# Reading the interface between a minibinder and a DUF1937 protein

The target is a bacterial protein containing a DUF1937 domain. Its modelled binding site spans strands, helices and loops, with aromatic and aliphatic side chains lying among charged ones.

Target sequence: MCGDQRIYLASPYSSDEQTVREYRYRIALKFTSAHLTHGRAIFSPIVNGVSLSGTRDHLWGFVHWKDYDLSFLQHWATELWVLCLGGWDESEGVLTEIKEAQELGLHVYFLEEADV

The binder began as a design of 68 residues in three helices.

Starting sequence: RNQEIEMADPEVRRHERRLFELLIELIEAKASGSGDSKRRQRSIRALKRAERRRLREAKRRALEAARQ

Modelled complex:
């Protein structure tokens, strides 16, 4: 039973290039969908945020995405999985989530793009 | 299955811990803003690249061992 496992998936998104953002979203979506299909409780802030915004760069002034996303890491997740797409280790969002996981004492796992 | 095998493997876990520690050092170096910060960041990034390579290798070994 993996009812105790609750995965927060950290992955990069932001880029000046729309094609990079679309690729990062697509891979996060594929990964999240595959694990949900296998019965794993997994949350991707990228899949969630991009899907909710529709035209997504903004829900300006209405959502503090950093605080919103981190609440799932702080209060729901049992572990952090880092999806190591190109540029992941320079992503301010990913690094923030890694640092928060350290402070929370969560196990952190690093997944290569080829694993998707 | 592959992820379960990798996550249980002691060598994989050791390299993941070292990579994690280097990322924390990088975050702290970026926040410090000291005169040596950029040089320290370059050094940490080099160690991080090497550790990521070792982690990938450890994962391959763990999966190969599980197939034998």
């Amino acid at each position: 039973m993996c009812g105790d496992q609750r995965i927060y998936l950290a992955s990069p998104y932001s880029s000046d290039e729309q094609t990079v953002r679309e690729y990062r979203y697509r891979i996060a979506l594929k990964f999240t969908s595959a694990h949900l299909t296998h019965g794993r409780a997994i949350f991707s802030p990228i899949v969630n945020g991009v899907s909710l915004s529709g035209t997504r760069d903004h829900l300006w002034g209405f959502v503090h995405w950093k605080d919103y996303d981190l609440s799932f890491l702080q209060h729901w997740a049992t572990e952090l999985w880092v999806l190591c797409l190109g540029g992941w280790d320079e992503s301010e969002g990913v690094l923030t989530e890694i640092k928060e996981a350290q402070e929370l004492g969560l196990h952190v796992y690093f997944l290569e793009e080829a694993d998707v | 299955r592959n992820q379960e095998i990798e996550m249980a493997d002691p060598e994989v876990r050791r390299h993941e811990r070292r990579l994690f520690e280097l990322l924390i050092e990088l975050i702290e170096a970026k926040a410090s803003g000291s005169g040596d910060s950029k040089r320290r960041q370059r050094s940490i990034r080099a160690l991080k690249r090497a550790e990521r390579r070792r982690l990938r290798e450890a994962k391959r070994r763990a999966l190969e061992a599980a197939r034998q």

Every structure and effect reported here rests on a computer prediction, with nothing measured. A script chose the changes, and each variant was built on and compared with the best design so far, called the working design. Changes were carried forward only where noted.

## 1. F20D

Binder F20, in helix 2, rested against target I98, Q102, V108 and F110. The predicted effect of F20D was to weaken binding greatly. The model could not place this variant with confidence, probably because a short, charged aspartate is a poor substitute for a ring on a mostly nonpolar surface.

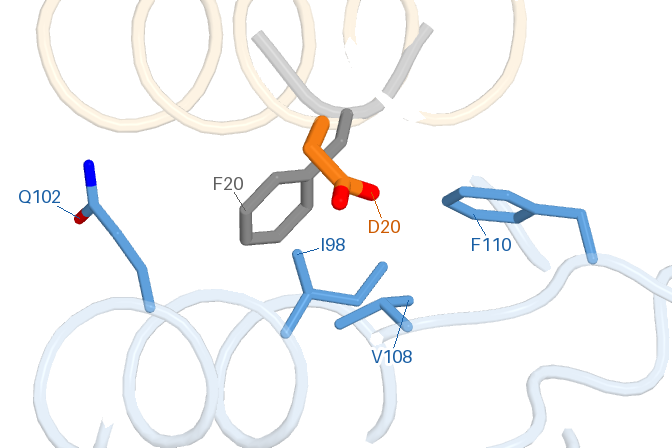
F20D laid onto the earlier pose, with the old side chain gray, the new one orange and target I98, Q102, V108 and F110 blue. Dashes in these pictures mark polar contacts in a single prediction; the description keeps to bonds found in a majority of the models.

## 2. Q3L

In helix 1, binder Q3 formed a hydrogen bond with target H35. For predicted binding, Q3L was highly detrimental, and no reliable arrangement emerged. Leucine's side chain cannot form hydrogen bonds, so it may have removed a link that helped position this end of the starting design.

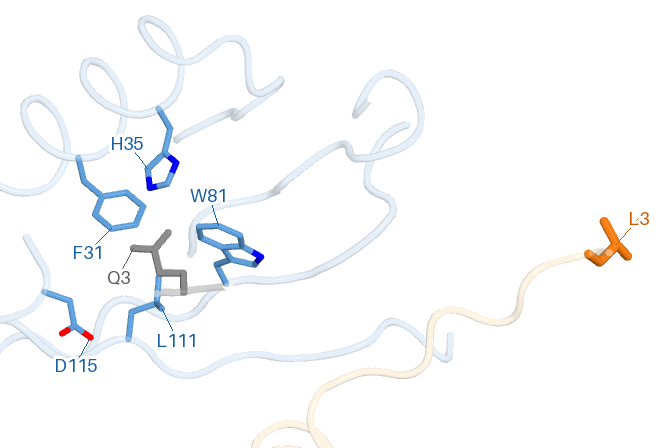
Q3L laid onto the earlier pose, near target F31, H35 and W81.

## 3. K59G

Binder K59 reached from helix 3 to form a hydrogen bond with the backbone of target F110. By the model's reckoning, K59G made a far weaker binder than the working design. Its placement was uncertain. Glycine has no side chain to supply that bond and also tends to loosen helices, and either could have mattered.

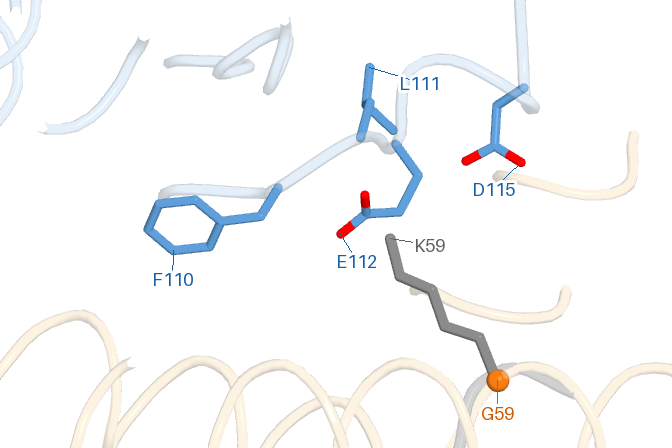
K59G laid onto the earlier pose, beside target F110, L111, E112 and D115.

## 4. M7Q

Binder M7, in helix 1, lay against target W81 and Y109. With M7Q, binding was expected to be much poorer, and the model found no convincing fit. Glutamine is about as long as methionine, but its polar amide probably suited the two aromatic rings less well than a greasy, sulfur-containing chain.

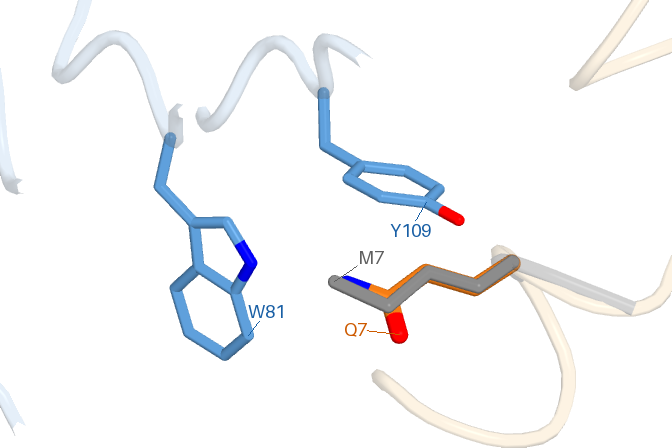
M7Q laid onto the earlier pose, with target W81 and Y109.

## 5. F20Y

F20Y added a hydroxyl to the binder ring that contacted target I98, Q102, V108 and F110. The calculation suggested poorer binding.

Tyrosine kept Q102 and F110 but lost I98 and V108. Helix 1 traded its bond to target H35 for new contacts with H107 and Y109, while binder E16 lost its bond to the target backbone and binder L23 lost touch with I98. The patch seemed to prefer a wholly nonpolar ring.

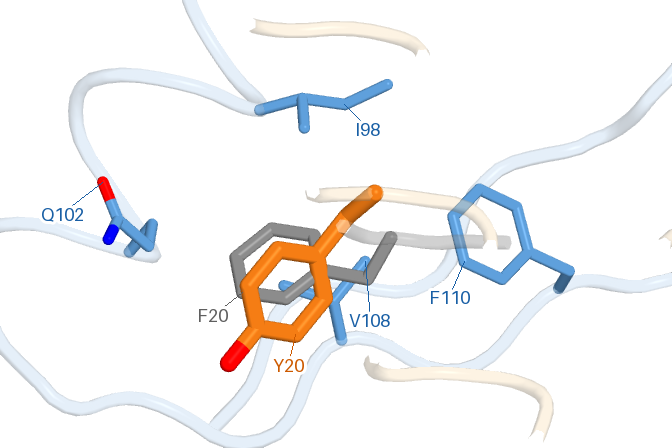
F20Y among target I98, Q102, V108 and F110.

## 6. E16R/R45L

Binder E16, in helix 2, touched target Y109 and F110 and hydrogen-bonded to the F110 backbone. Binder R45, in helix 3, formed a salt bridge with target E90. Once E16R/R45L was in the sequence, predicted affinity was far lower.

No trustworthy complex resulted. Reversing one charge and removing another could have disrupted both sets of contacts, but neither change was tested alone.

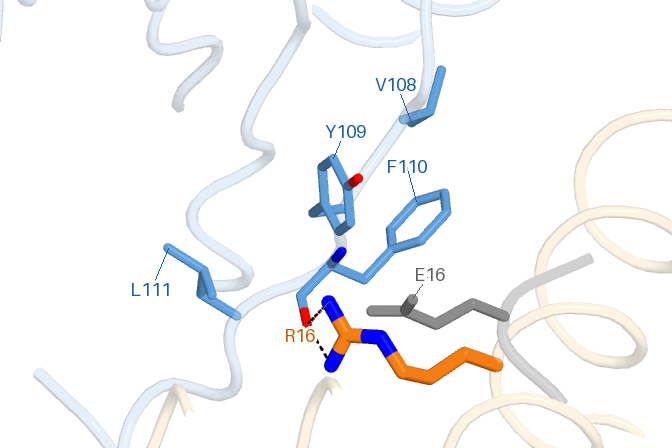
E16R beside target V108, Y109, F110 and L111.

## 7. K48R

Binder K48, in helix 3, leaned on target D89 and paired with its charge. What K48R did to modelled binding was weaken it sharply.

Arginine only grazed target W88, and the binder shifted. Helix 2 gained contacts with target L95 and I98, but helix 1 lost its links to H35 and R40. Positive charge alone was apparently insufficient, perhaps because arginine's broader tip could not meet D89 in the same geometry.

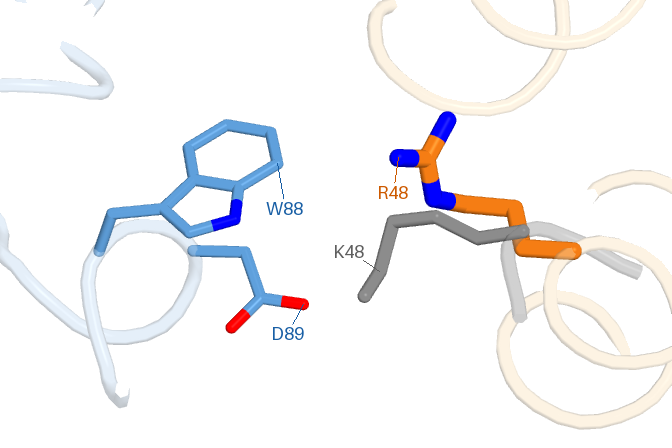
K48R with target W88 and D89.

## 8. E6W

Binder E6, in helix 1, sat close to another negative residue, target D115. For binding to the target, E6W was predicted to be strongly beneficial, and it joined the working design.

Tryptophan settled against target L111 and D115. The gain plausibly came from relieving charge repulsion, adding a broad packing surface, or both.

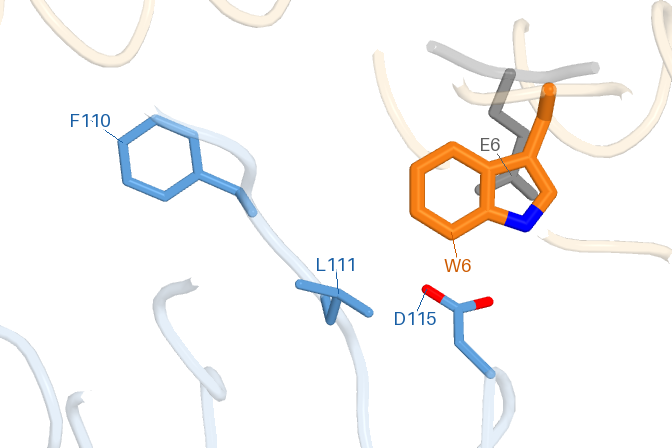
E6W near target F110, L111 and D115.

## 9. M7L

Binder M7 now touched target L111 as well as W81 and Y109. The model rated the M7L variant a weaker binder than the working design.

Leucine retained only Y109. Binder W6 also lost target L111, and binder Q3 lost its bond to H35. Together with M7Q, this suggested that the position benefited from both methionine's nonpolar character and its flexible, unbranched reach.

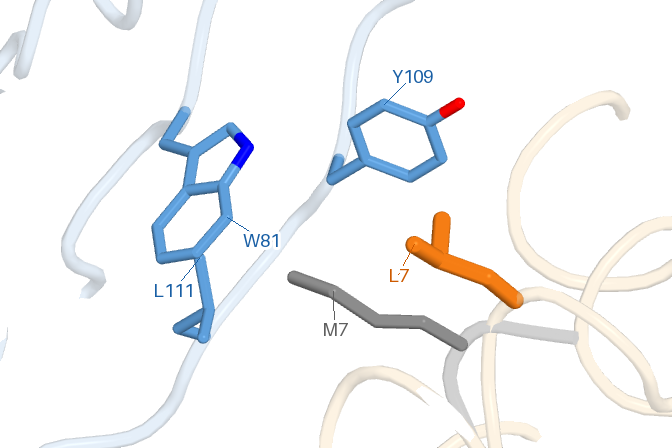
M7L with target W81, Y109 and L111.

## 10. L23A

Binder L23, in helix 2, nestled against target W88, I98 and F110. With L23A made, the forecast was for much poorer binding, with no dependable placement. In this working design, trimming leucine to a methyl group may have left a gap that the other contacts could not offset.

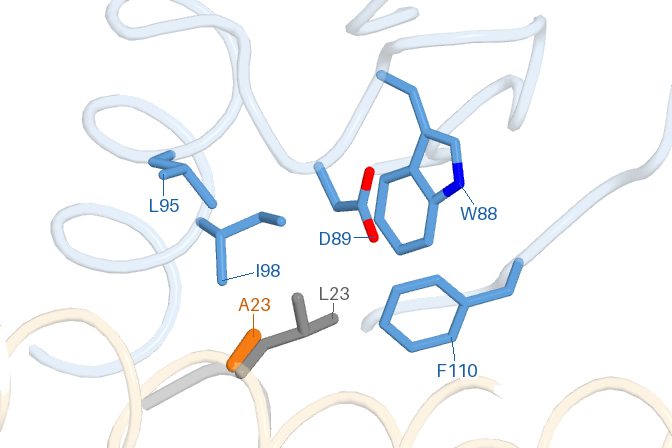
L23A laid onto the earlier pose, among target W88, I98 and F110.

## 11. K30L

Farther along helix 2, binder K30 formed a salt bridge with target E90. Evaluating K30L computationally pointed to far poorer binding, and the binder's position was unresolved. Leucine cannot pair with an acid, so it probably cost a useful attraction at this negatively charged edge of the site.

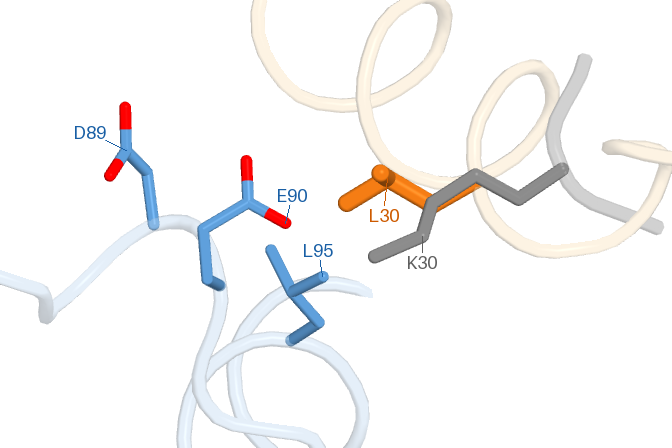
K30L laid onto the earlier pose, near target D89, E90 and L95.

## 12. Q3W/M7L

Binder Q3 bonded to target H35, while binder M7 contacted W81, Y109 and L111. With Q3W/M7L in place, computed affinity was lower.

The new tryptophan lay against target H35, R40 and V116, but leucine again reached only Y109, and binder W6 again lost L111. M7L had shown these defects by itself, and the added aromatic contacts apparently did not make up for them.

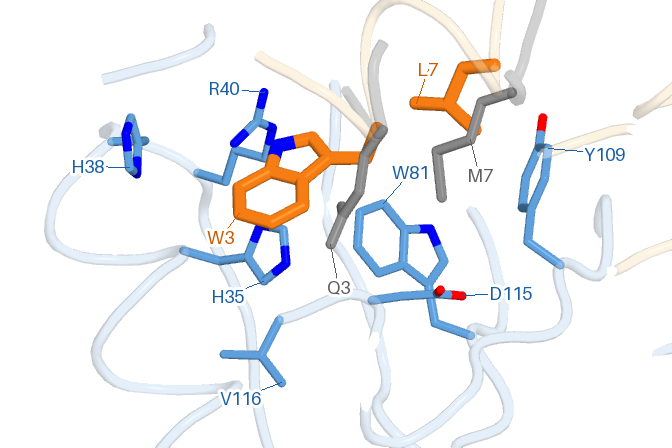
Q3W/M7L with target H35, R40, W81, Y109 and V116.

## 13. R13A/L23A

In helix 2, binder R13 just brushed target H107, while binder L23 contacted W88, I98 and F110. The effect of R13A/L23A was to weaken predicted binding severely, leaving no clear docking arrangement. L23A alone had done the same to this working design, so the result said little about R13A.

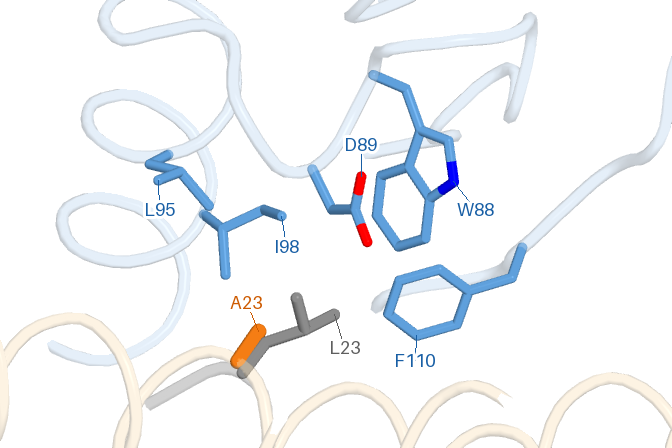
L23A laid onto the earlier pose, facing target W88, L95, I98 and F110.

## 14. R52Q

From helix 3, binder R52 hydrogen-bonded to the backbone of target C84, touched W88 and formed a salt bridge with E112. For modelled binding, R52Q was beneficial, and it was carried forward.

Glutamine kept only the W88 contact. Elsewhere, binder R13 gained target Y109, and binder K30 gained L95 and a salt bridge with E92, while helix 1 lost contacts with target H35, W81 and L111. This mixed exchange did not clearly explain the improvement.

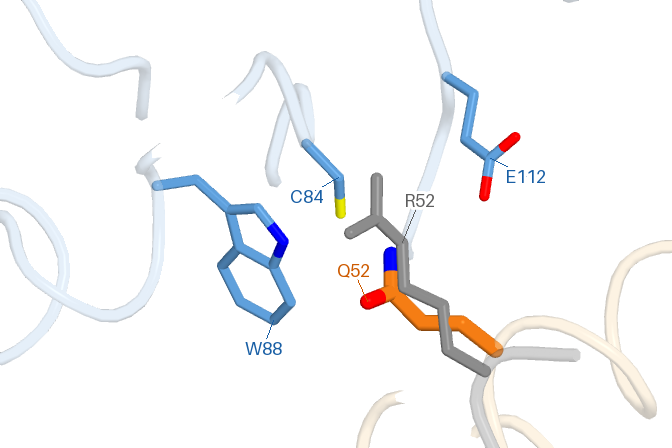
R52Q beside target C84, W88 and E112.

## 15. R1D/L23A

Binder R1, in the loop at the chain's start, skimmed target R40, and binder L23 now touched W88 and I98. By the model's estimate, R1D/L23A made a stronger binder, and both changes entered the working design.

Binder D1 met target H38 and formed a salt bridge with R40, while A23 kept I98. Binder Q3 also gained target R40, binder L26 reached D89, and binder Q52 hydrogen-bonded to W88.

Placing a negative charge beside R40 plausibly helped. L23A had been very costly earlier, and either R1D or the intervening R52Q may have made it tolerable. Neither new change was tested alone in this setting.

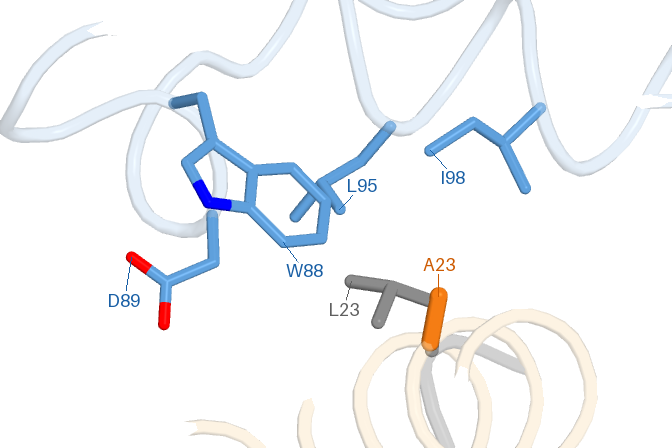
L23A with target W88, D89, L95 and I98.

## 16. L19D/K30A

In helix 2, binder L19 rested on target W88 and F110, and binder K30 now lay against L95. With L19D/K30A, binding was expected to be much poorer, and the model could not settle on a complex. Pressing a charge against two aromatic rings was a likely cost, although shortening K30 could also have contributed.

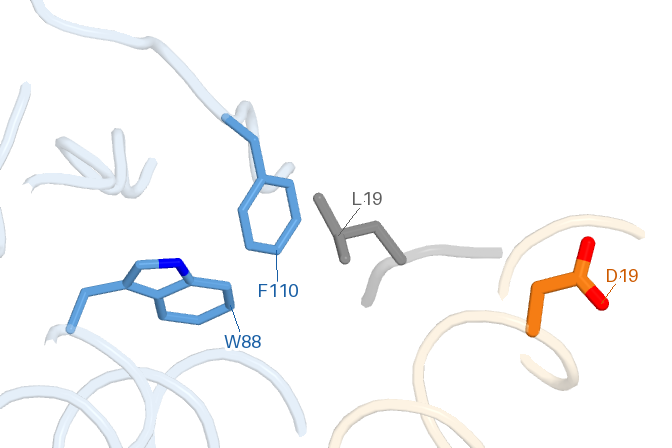
L19D laid onto the earlier pose, beside target W88 and F110.

## 17. I24Q/L26A

Also in helix 2, binder I24 touched target K99 and Q102, and binder L26 touched D89. The prediction for I24Q/L26A suggested poorer binding.

Glutamine kept only Q102, and alanine made no lasting contact. Binder R49 gained a salt bridge with target D89 as binder R45 lost its bonds there, and binder K30 left L95. Reduced packing may explain the decline, but the two changes could not be separated.

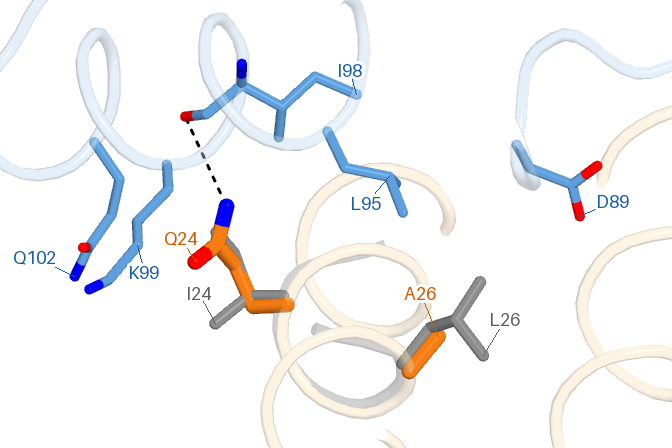
I24Q/L26A near target D89, K99 and Q102.

## 18. L19K/I27W

Binder L19 contacted target W88 and F110, while I27, two turns along the same helix, contacted target L95, I98 and K99. Once L19K/I27W was introduced, predicted affinity was far lower, with no credible fit. Lysine may have put charge on a nonpolar patch, tryptophan may have crowded the target helix, or both.

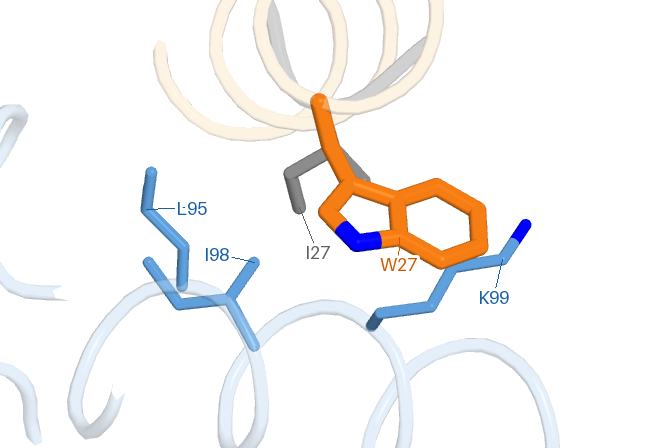
I27W laid onto the earlier pose, against target L95, I98 and K99.

## 19. R13Q

Binder R13 now hydrogen-bonded to the backbone of target V108 and lay against Y109. R13Q left predicted binding about as it was, and the working design kept arginine. Glutamine made no persistent target contact, suggesting that arginine's interactions brought little net benefit.

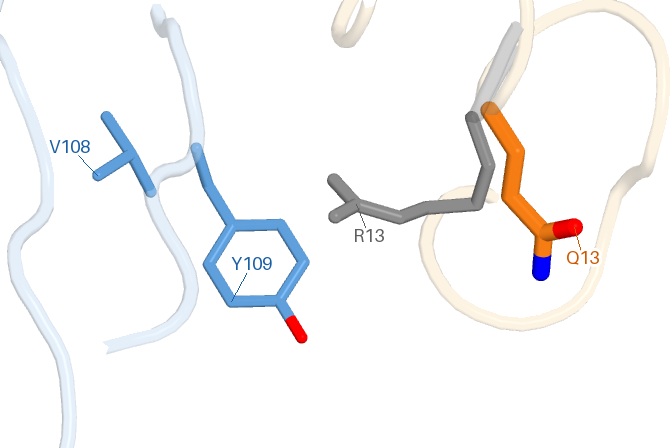
R13Q with target V108 and Y109.

## What this target wants from a binder

The best design overall was variant 15, carrying R1D/E6W/L23A/R52Q. It was predicted to bind far better than the start, with a confidently modelled interface.

Final sequence: DNQEIWMADPEVRRHERRLFELAIELIEAKASGSGDSKRRQRSIRALKRAEQRRLREAKRRALEAARQ

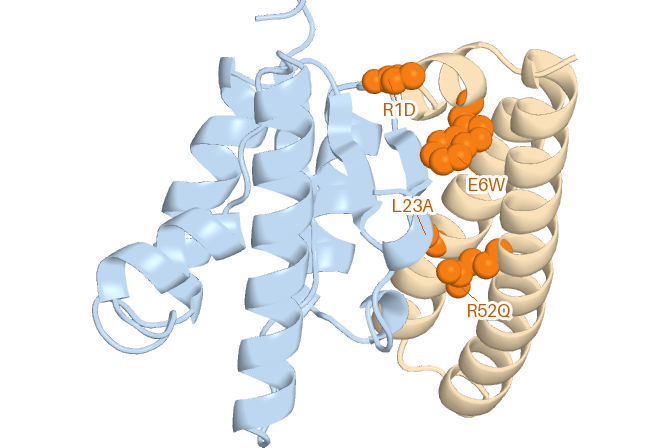
The final complex, with the target pale blue, the binder pale orange and the side chains of R1D/E6W/L23A/R52Q as orange spheres.

The predictions favor a nonpolar face on binder helix 2, covering target W88, L95, I98 and F110. Phenylalanine at binder position 20 has the most direct support, since even tyrosine fared worse. Evidence for the aliphatic L19, I24, L26 and I27, and for the backbone bond made by E16, comes only from paired changes. Alanine at 23 was acceptable only alongside D1 and Q52.

Near the binder's beginning, the predictions favor glutamine over leucine at 3, flexible methionine at 7, and tryptophan instead of an acid at 6, beside target D115. An acid at 1, facing target R40, may also help. Farther along, they favor lysines at 30, 48 and 59 near the target's acidic residues, and neutral glutamine at 52 against target W88. Position 13 appears more forgiving.

The things to avoid are charged or polar groups on the nonpolar patches, like charges facing each other, and the assumption that a similar side chain is a safe one: F20Y, M7L and K48R all lowered predicted binding.